# Mutations in a minibinder against a DUF4309 domain-containing protein

The starting design is a 66-residue minibinder that lays two helices against a DUF4309 domain-containing protein from Eubacteriales.

Target sequence: MTTQFKKMLASLTALALLSASFAGCTHSQATGSQNPVSTGSTPASSVSADSTVTSDVSSAPQDSSQVDEQTALLQDIQKAAKEGKVIDIPFSVNTNVIEDVQEKWGKEDKSEYIASAKGIYNTYSKHNAVFAFNKGEQIFEVRTLDGKWKELTLSKVKAVLGKPDYDVTSGKDHIIGYVASKDYKILMVFPKDGDDPKLDHYSVLYPQGTINSMAGDPGRQW

Starting design: GPPPPKNPEEAAELAREKAIVERLEEKYYAELQALKADPNATEASKARVRQLQQILSQMHRFLSGP

Modelled complex:
């Protein structure tokens, strides 16, 4: 019996105990310890600054530190993906189940089983969202259909996010991927053709929520 | 999911364990679908649905290894 199998069985046993413990032979000794909260103290730190004034009339101020709109957008995409989210979609891979989406947004417009992904894909056109989920109903992919990302070019994405961790051509698609965190990945799909194609869509993935036997499905083998 | 097996014996044991888990997953998935299809949901059936969702997600994670 492998260690991972034993761990899974222990987790399932814990789930059963959580739902059934009212009276019983359970001997649990809670070590009730209460550590006093440390008194907050803020050391005051003062820094005396001597100023030296120098006039420089040959400098043009380059104070436009505005990150351009597309750079800011890509940084926000990366930040949201670290939390398992696509921008403007309030459901996370891993931690949400499709029932959470159905409770808030109602019935999906379309539900489709994708054999290559071994997942069910629910489309919410009004919300520009597609959710893929496993047999435990755990969401493992959130895809945006929103048009606001479609101005992003392949070159701009690489300039801001750096060299992709995954970069392939599959059929008519050019697919790139970035690691967002230990558990989450970003997948970006471009048309293969064109000098600098624009983003068609992007997704946030939770790879552990799907079966690795999908090794033939582009974008999931990394 | 589980780490890559270190030797042929560990690989064979993992394969047997995955086959057991796949059969259990099929049974639990059928129960989940039956409970969700029942128009007469109770608090007990809803609690069972949530328990099955957690069980199946953990089984799926175990099956998702190499």
């Amino acid at each position: 019996m492998t260690t991972q199998f034993k761990k899974m069985l222990a987790s399932l046993t814990a789930l059963a105990l959580l739902s059934a413990s009212f009276a019983g032979c359970t001997h649990s000794q809670a070590t009730g310890s209460q550590n006093p909260v440390s008194t907050g103290s803020t050391p005051a730190s003062s820094v005396s600054a001597d100023s030296t004034v120098t006039s420089d009339v040959s400098s043009a101020p380059q104070d436009s530190s505005q990150v351009d709109e597309q750079t800011a957008l890509l940084q926000d995409i990366q930040k949201a993906a670290k939390e398992g989210k696509v921008i403007d979609i309030p459901f996370s891979v891993n931690t949400n189940v499709i029932e959470d989406v159905q409770e808030k947004w109602g019935k999906e417009d379309k539900s489709e089983y994708i054999a290559s992904a071994k997942g069910i894909y629910n489309t919410y056109s009004k919300h520009n969202a597609v959710f893929a989920f496993n047999k435990g109903e755990q969401i493992f992919e959130v895809r945006t259909l929103d048009g606001k990302w479609k101005e992003l070019t392949l070159s701009k994405v690489k300039a801001v996010l750096g060299k992709p961790d995954y970069d392939v051509t599959s059929g008519k698609d050019h697919i790139i991927g970035y690691v967002a965190s230990k558990d989450y990945k970003i997948l970006m799909v471009f048309p293969k053709d064109g000098d600098d194609p624009k983003l068609d869509h992007y997704s946030v993935l939770y790879p552990q929520g799907t079966i690795n036997s999908m090794a033939g499905d582009p974008g999931r083998q990394w | 999911g589980p780490p890559p097996p270190k030797n042929p014996e560990e690989a064979a044991e993992l394969a047997r364990e995955k086959a057991i888990v796949e059969r259990l997953e099929e049974k639990y998935y059928a129960e989940l679908q039956a409970l969700k299809a029942d128009p007469n949901a109770t608090e007990a059936s809803k609690a069972r649905v949530r328990q099955l969702q957690q069980i199946l997600s953990q089984m799926h994670r175990f099956l998702s290894g190499p």

Both binder helices touch the target's largely hydrophobic N-terminal helix and its Asn134–Gln138 loop. Helix 2 also reaches the target loop around Gly209. All structures and binding effects described here are computed rather than measured. Each candidate is made from, and compared with, the best design so far, called the incumbent.

## 1. Gln53Tyr

Gln53, on binder helix 2, hydrogen-bonds to target Glu99 and Glu137. The tyrosine candidate ranks worse and is dropped. It cannot be placed reliably on the target, but a bulky ring may be unable to reproduce the amide's bonding geometry.

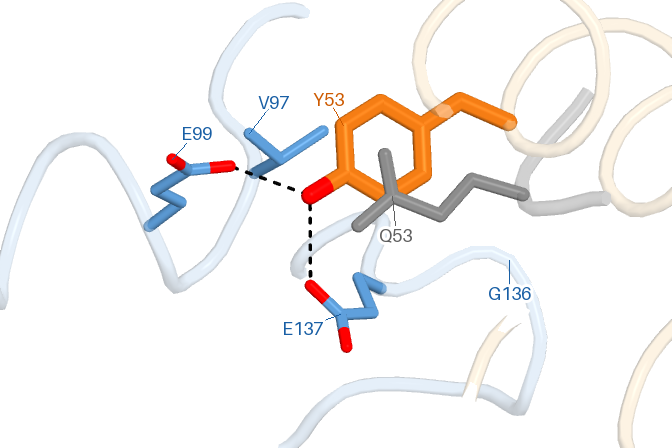
Gln53Tyr near target Val97, Glu99, Gly136 and Glu137, with the old side chain gray, the new one orange and target residues blue. These views use one predicted model apiece and draw its polar contacts as dashes; the discussion ignores those that don't recur across predictions.

## 2. Tyr29Asp

Tyr29, on binder helix 1, rests against target Lys135. Aspartate brings a predicted loss, so tyrosine stays. The new binding geometry is uncertain; a potential charge pair may be a poor substitute for aromatic packing along the lysine.

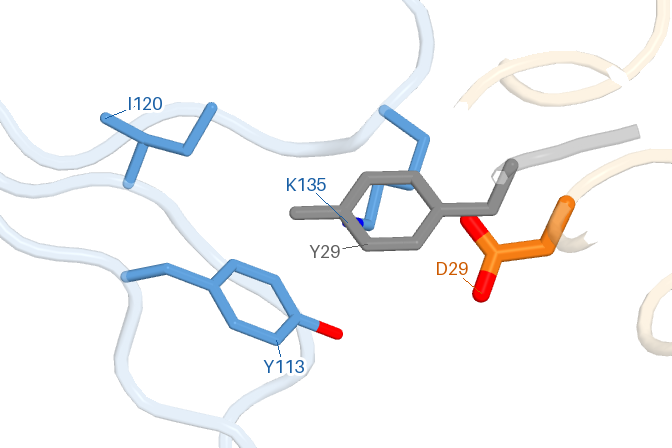
Tyr29Asp with target Tyr113, Ile120 and Lys135.

## 3. Gln58Met

On helix 2, binder Gln58 contacts target Leu12. Predicted affinity is about the same with methionine, and the incumbent stands. Met58 also reaches target Ser11 and Leu15, while small contacts elsewhere come and go, without evident net benefit.

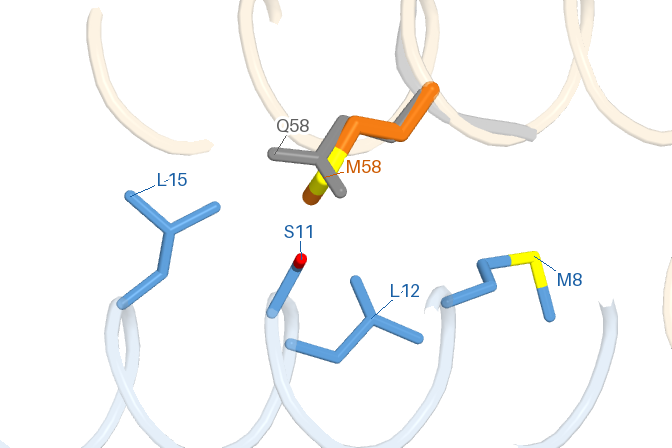
Gln58Met with target Met8, Ser11, Leu12 and Leu15.

## 4. Glu17Asp + Arg50Tyr

Binder Glu17, on helix 1, touches target Met1, Thr2 and Phe5 and hydrogen-bonds to Thr2; binder Arg50, on helix 2, has no consistent target partner. Computed binding is essentially unchanged, and neither mutation is kept. The shorter Asp17 preserves the same contacts and Tyr50 remains unengaged, which probably explains the tie.

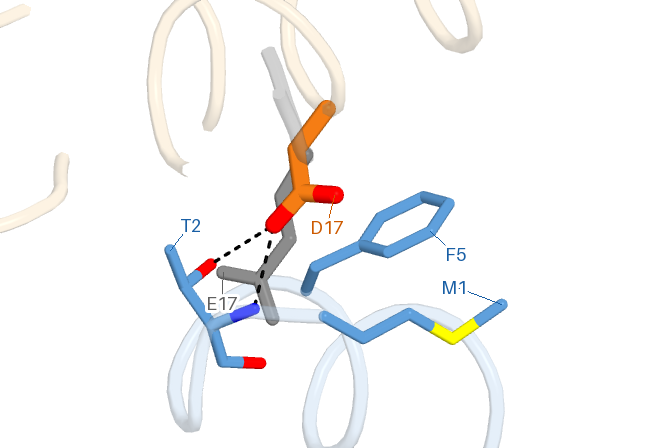
Glu17Asp with target Met1, Thr2 and Phe5.

## 5. Gln58Lys

Lysine puts a positive charge where binder Gln58 meets target Leu12. This candidate ranks level with the incumbent and is set aside. Lys58 touches target Ser11 and Leu12, its methylene groups perhaps serving much as glutamine's do.

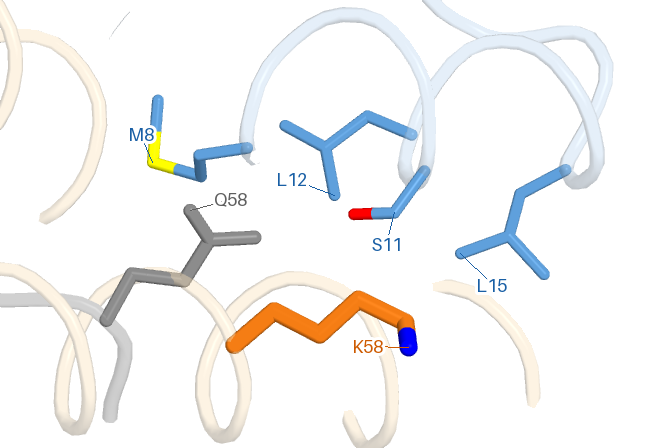
Gln58Lys with target Met8, Ser11, Leu12 and Leu15.

## 6. Ser57Ile + Arg61Asn

On binder helix 2, Ser57 lies against target Gln138, and Arg61 hydrogen-bonds to target Gln208. The pair comes out ahead in the prediction and is carried forward. Ile57 covers target Gly136 as well as Gln138, Asn61 only grazes Gln208, and binder His60 gains a hydrogen bond to the target's Thr210 backbone. Fuller packing by isoleucine may contribute, but the two mutations' effects cannot be separated.

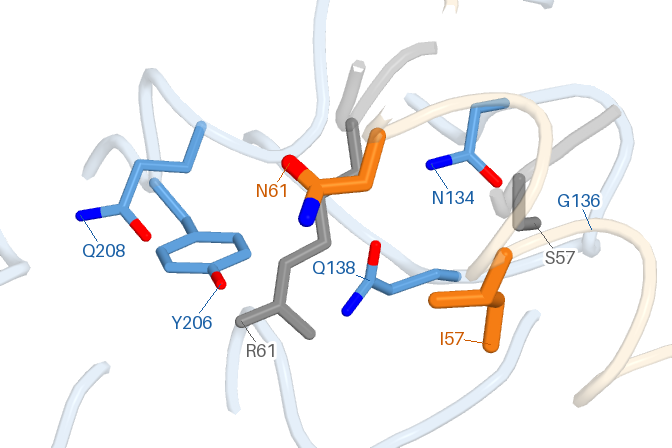
Ser57Ile + Arg61Asn with target Asn134, Gly136, Gln138, Tyr206 and Gln208.

## 7. Gln58Tyr

An aromatic ring replaces binder Gln58 beside target Leu12. The prediction shows no clear change, so glutamine remains. Tyr58 spreads across target Ser11, Leu12 and Leu15. With hydrophobic, charged and aromatic replacements all neutral, this position appears permissive.

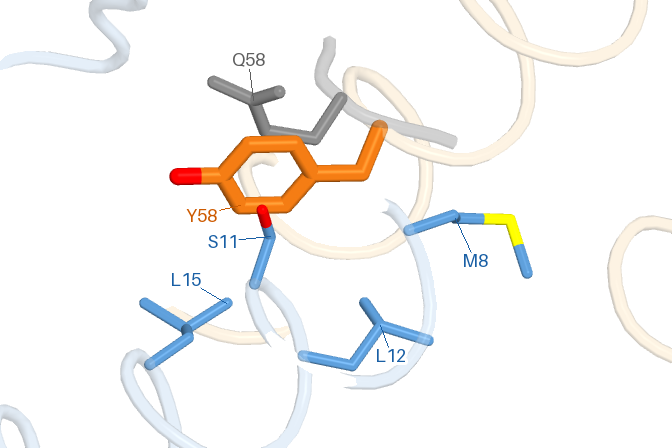
Gln58Tyr with target Met8, Ser11, Leu12 and Leu15.

## 8. Glu13Tyr

Binder Glu13, early in helix 1, touches target Met1 and hydrogen-bonds to its backbone. Computed binding holds steady with tyrosine, which is not adopted. Tyr13 makes no lasting target contact, suggesting that the original bond contributes little.

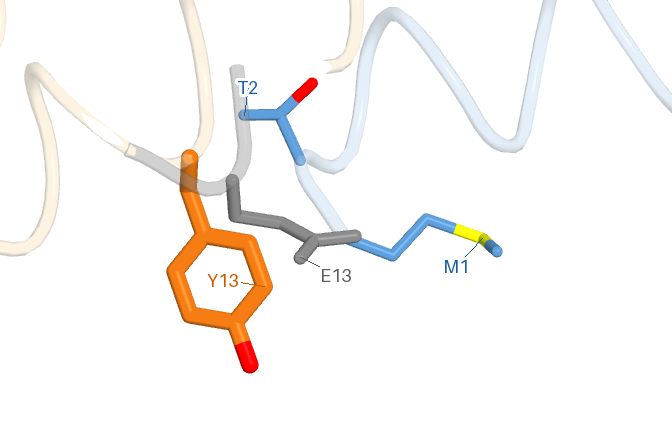
Glu13Tyr with target Met1 and Thr2.

## 9. His60Thr

His60, on binder helix 2, sits against target Asn134, Gly209 and Thr210, hydrogen-bonding to the backbone of the latter two. Threonine gives a large predicted gain, and the candidate becomes the incumbent.

Thr60 keeps the packing without those bonds. Nearby, binder Asn61 now hydrogen-bonds to target Gln208, while binder Leu63 meets target Ile211 and forms a backbone-to-backbone hydrogen bond with Asn212. The smaller side chain probably lets the end of the helix settle against this loop.

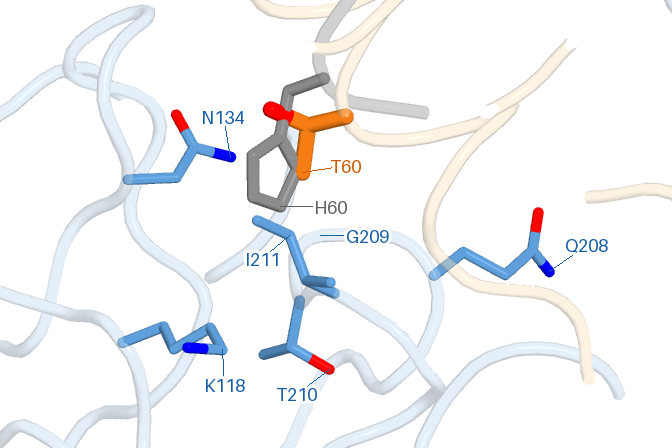
His60Thr with target Lys118, Asn134 and Gln208–Ile211.

## 10. Leu32Phe

Binder Leu32, on helix 1, only brushes target Lys135 and Glu137. Predicted affinity is higher with phenylalanine, and the mutation is retained. The ring lies against Glu137, plausibly filling space that leucine leaves open. Binder Tyr28 also gains contact with target Leu12 and Leu15, although some contacts elsewhere lapse.

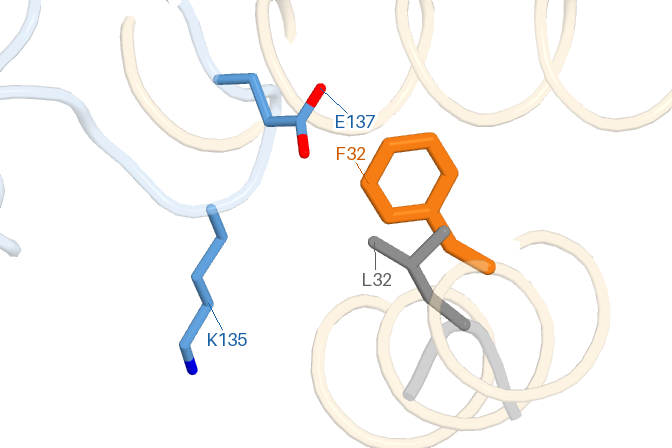
Leu32Phe with target Lys135 and Glu137.

## 11. Thr60Gly

Glycine removes the side chain of binder Thr60, which now contacts target Asn134, Gly209, Thr210 and Ile211. Computed binding goes down sharply, and threonine stays. Gly60 merely skims target Gln208 and Thr210, and binder Asn61 loses its bond to Gln208. The site seems to need some filling, and glycine may also loosen the helix.

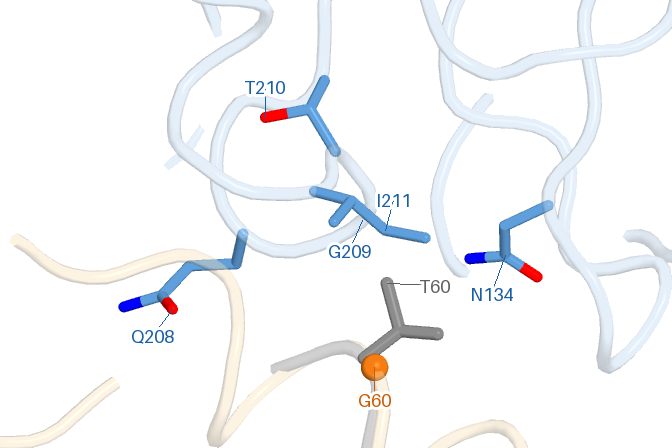
Thr60Gly with target Asn134 and Gln208–Ile211.

## 12. Val21Thr + Leu56His

Binder Val21, on helix 1, contacts target Phe5 and Met8; binder Leu56, on helix 2, contacts target Lys135 and Gly136. The candidate comes out behind in the prediction and is discarded. His56 keeps its partners, but Thr21 loses Phe5, and binder Tyr28 leaves target Leu12 and Leu15. Added polarity at packing positions is a plausible cause, though either mutation could be responsible.

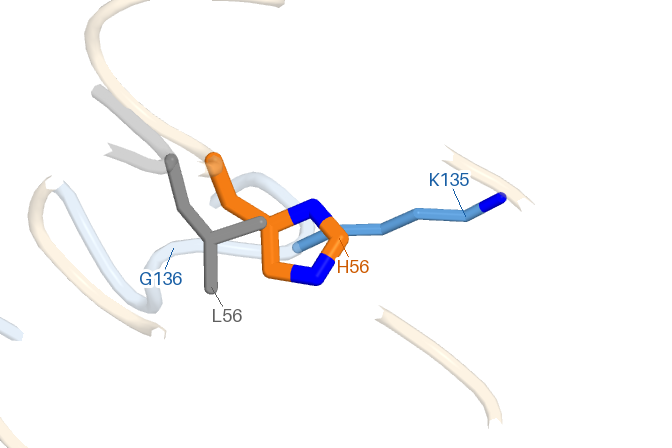
Leu56His with target Lys135 and Gly136.

## 13. Tyr29Lys

Lysine replaces the binder Tyr29 ring that lies along target Lys135. The candidate ranks far worse and is rejected. Lys29 still touches Lys135, but the binder shifts, losing hydrogen bonds from Gln53 to target Glu137 and from Leu63 to target Asn212. Like charges may repel, yet aspartate also ranks worse here, pointing to a role for the ring itself.

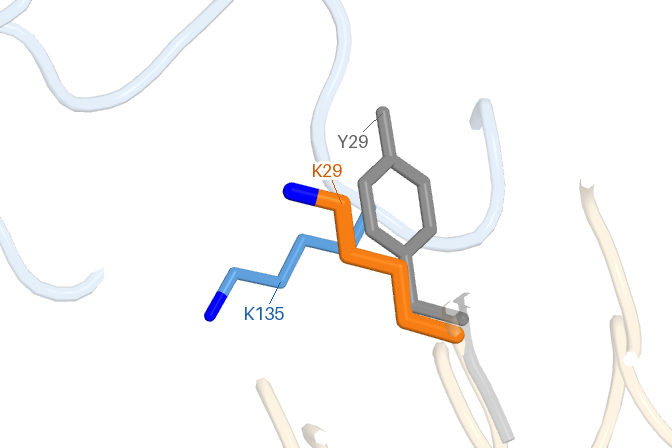
Tyr29Lys with target Lys135.

## 14. Glu13Met

In the incumbent, binder Glu13 has only marginal contact with target Met1. Methionine leaves predicted affinity much as it was and is not kept. Met13 engages target Met1 and Thr2, but the binder moves and sheds other contacts with the target's N-terminal helix, possibly offsetting the added packing.

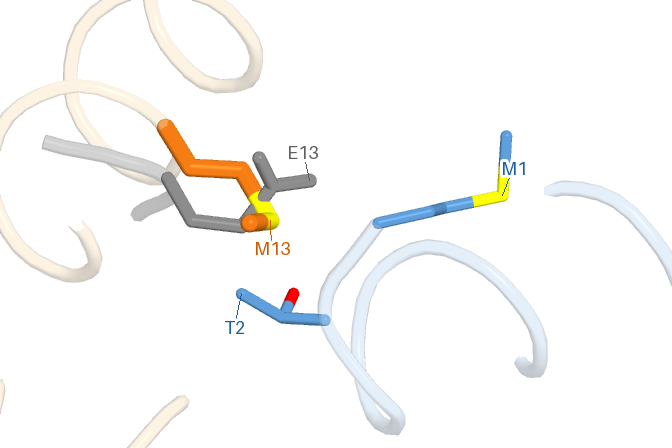
Glu13Met with target Met1 and Thr2.

## 15. Thr60His

This mutation restores histidine where binder Thr60 nestles among target Asn134 and Gly209–Ile211. A large predicted loss follows, leaving the incumbent in place. His60 touches Asn134 and hydrogen-bonds to the Gly209 backbone, but gives up the packing along Gly209–Ile211. Fit appears to matter more here than an extra hydrogen bond.

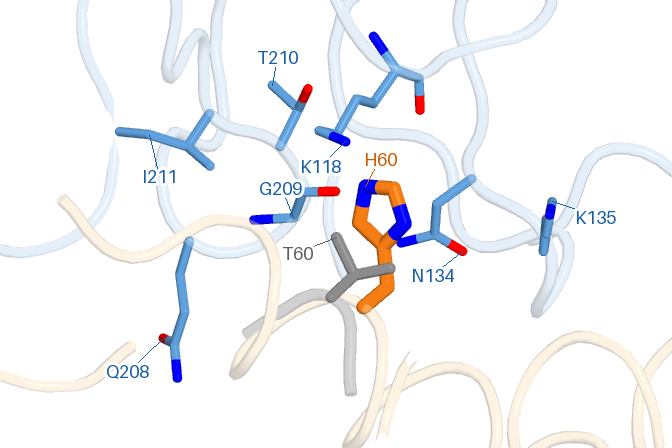
Thr60His with target Lys118, Asn134, Lys135 and Gln208–Ile211.

## 16. Gln53Asn

Binder Gln53 rests on target Gly136 and hydrogen-bonds to its backbone and to Glu137. With asparagine, predicted affinity is far lower, so glutamine is retained. Asn53 keeps only the backbone bond. One methylene shorter, its amide probably cannot reach both partners.

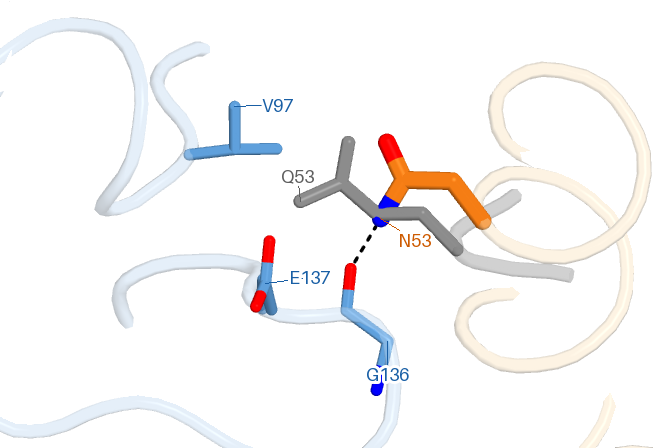
Gln53Asn with target Val97, Gly136 and Glu137.

## Final design and target preferences

The best design is candidate 10, carrying Leu32Phe + Ser57Ile + His60Thr + Arg61Asn. It ranks far better than the start, and its interface is predicted with confidence.

Final design: GPPPPKNPEEAAELAREKAIVERLEEKYYAEFQALKADPNATEASKARVRQLQQILIQMTNFLSGP

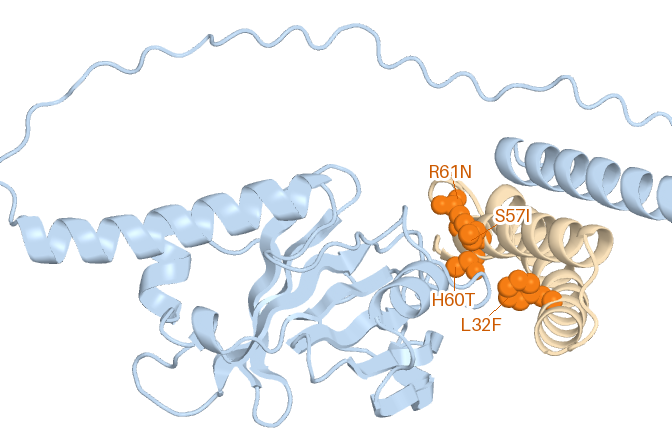
The final complex, with the target pale blue, the binder pale orange and side chains that differ from the start as orange spheres.

The predictions favor a close fit to two target loops. Around target Lys135–Gln138, they favor aromatic rings at binder positions 29 and 32 and the reach of glutamine at 53. Against target Gln208–Asn212, they favor compact threonine at binder position 60, with Asn61 and the Leu63 backbone supplying hydrogen bonds. Binder Ile57 and Asn61 are supported only as a pair.

Along the target's N-terminal segment, the replacements tried at binder positions 13, 17 and 58 make little predicted difference, even when they add contacts. The binder changes to avoid are a charge in place of Tyr29, a shorter or bulkier residue at 53, glycine or histidine at 60, and joint polar replacement of Val21 and Leu56.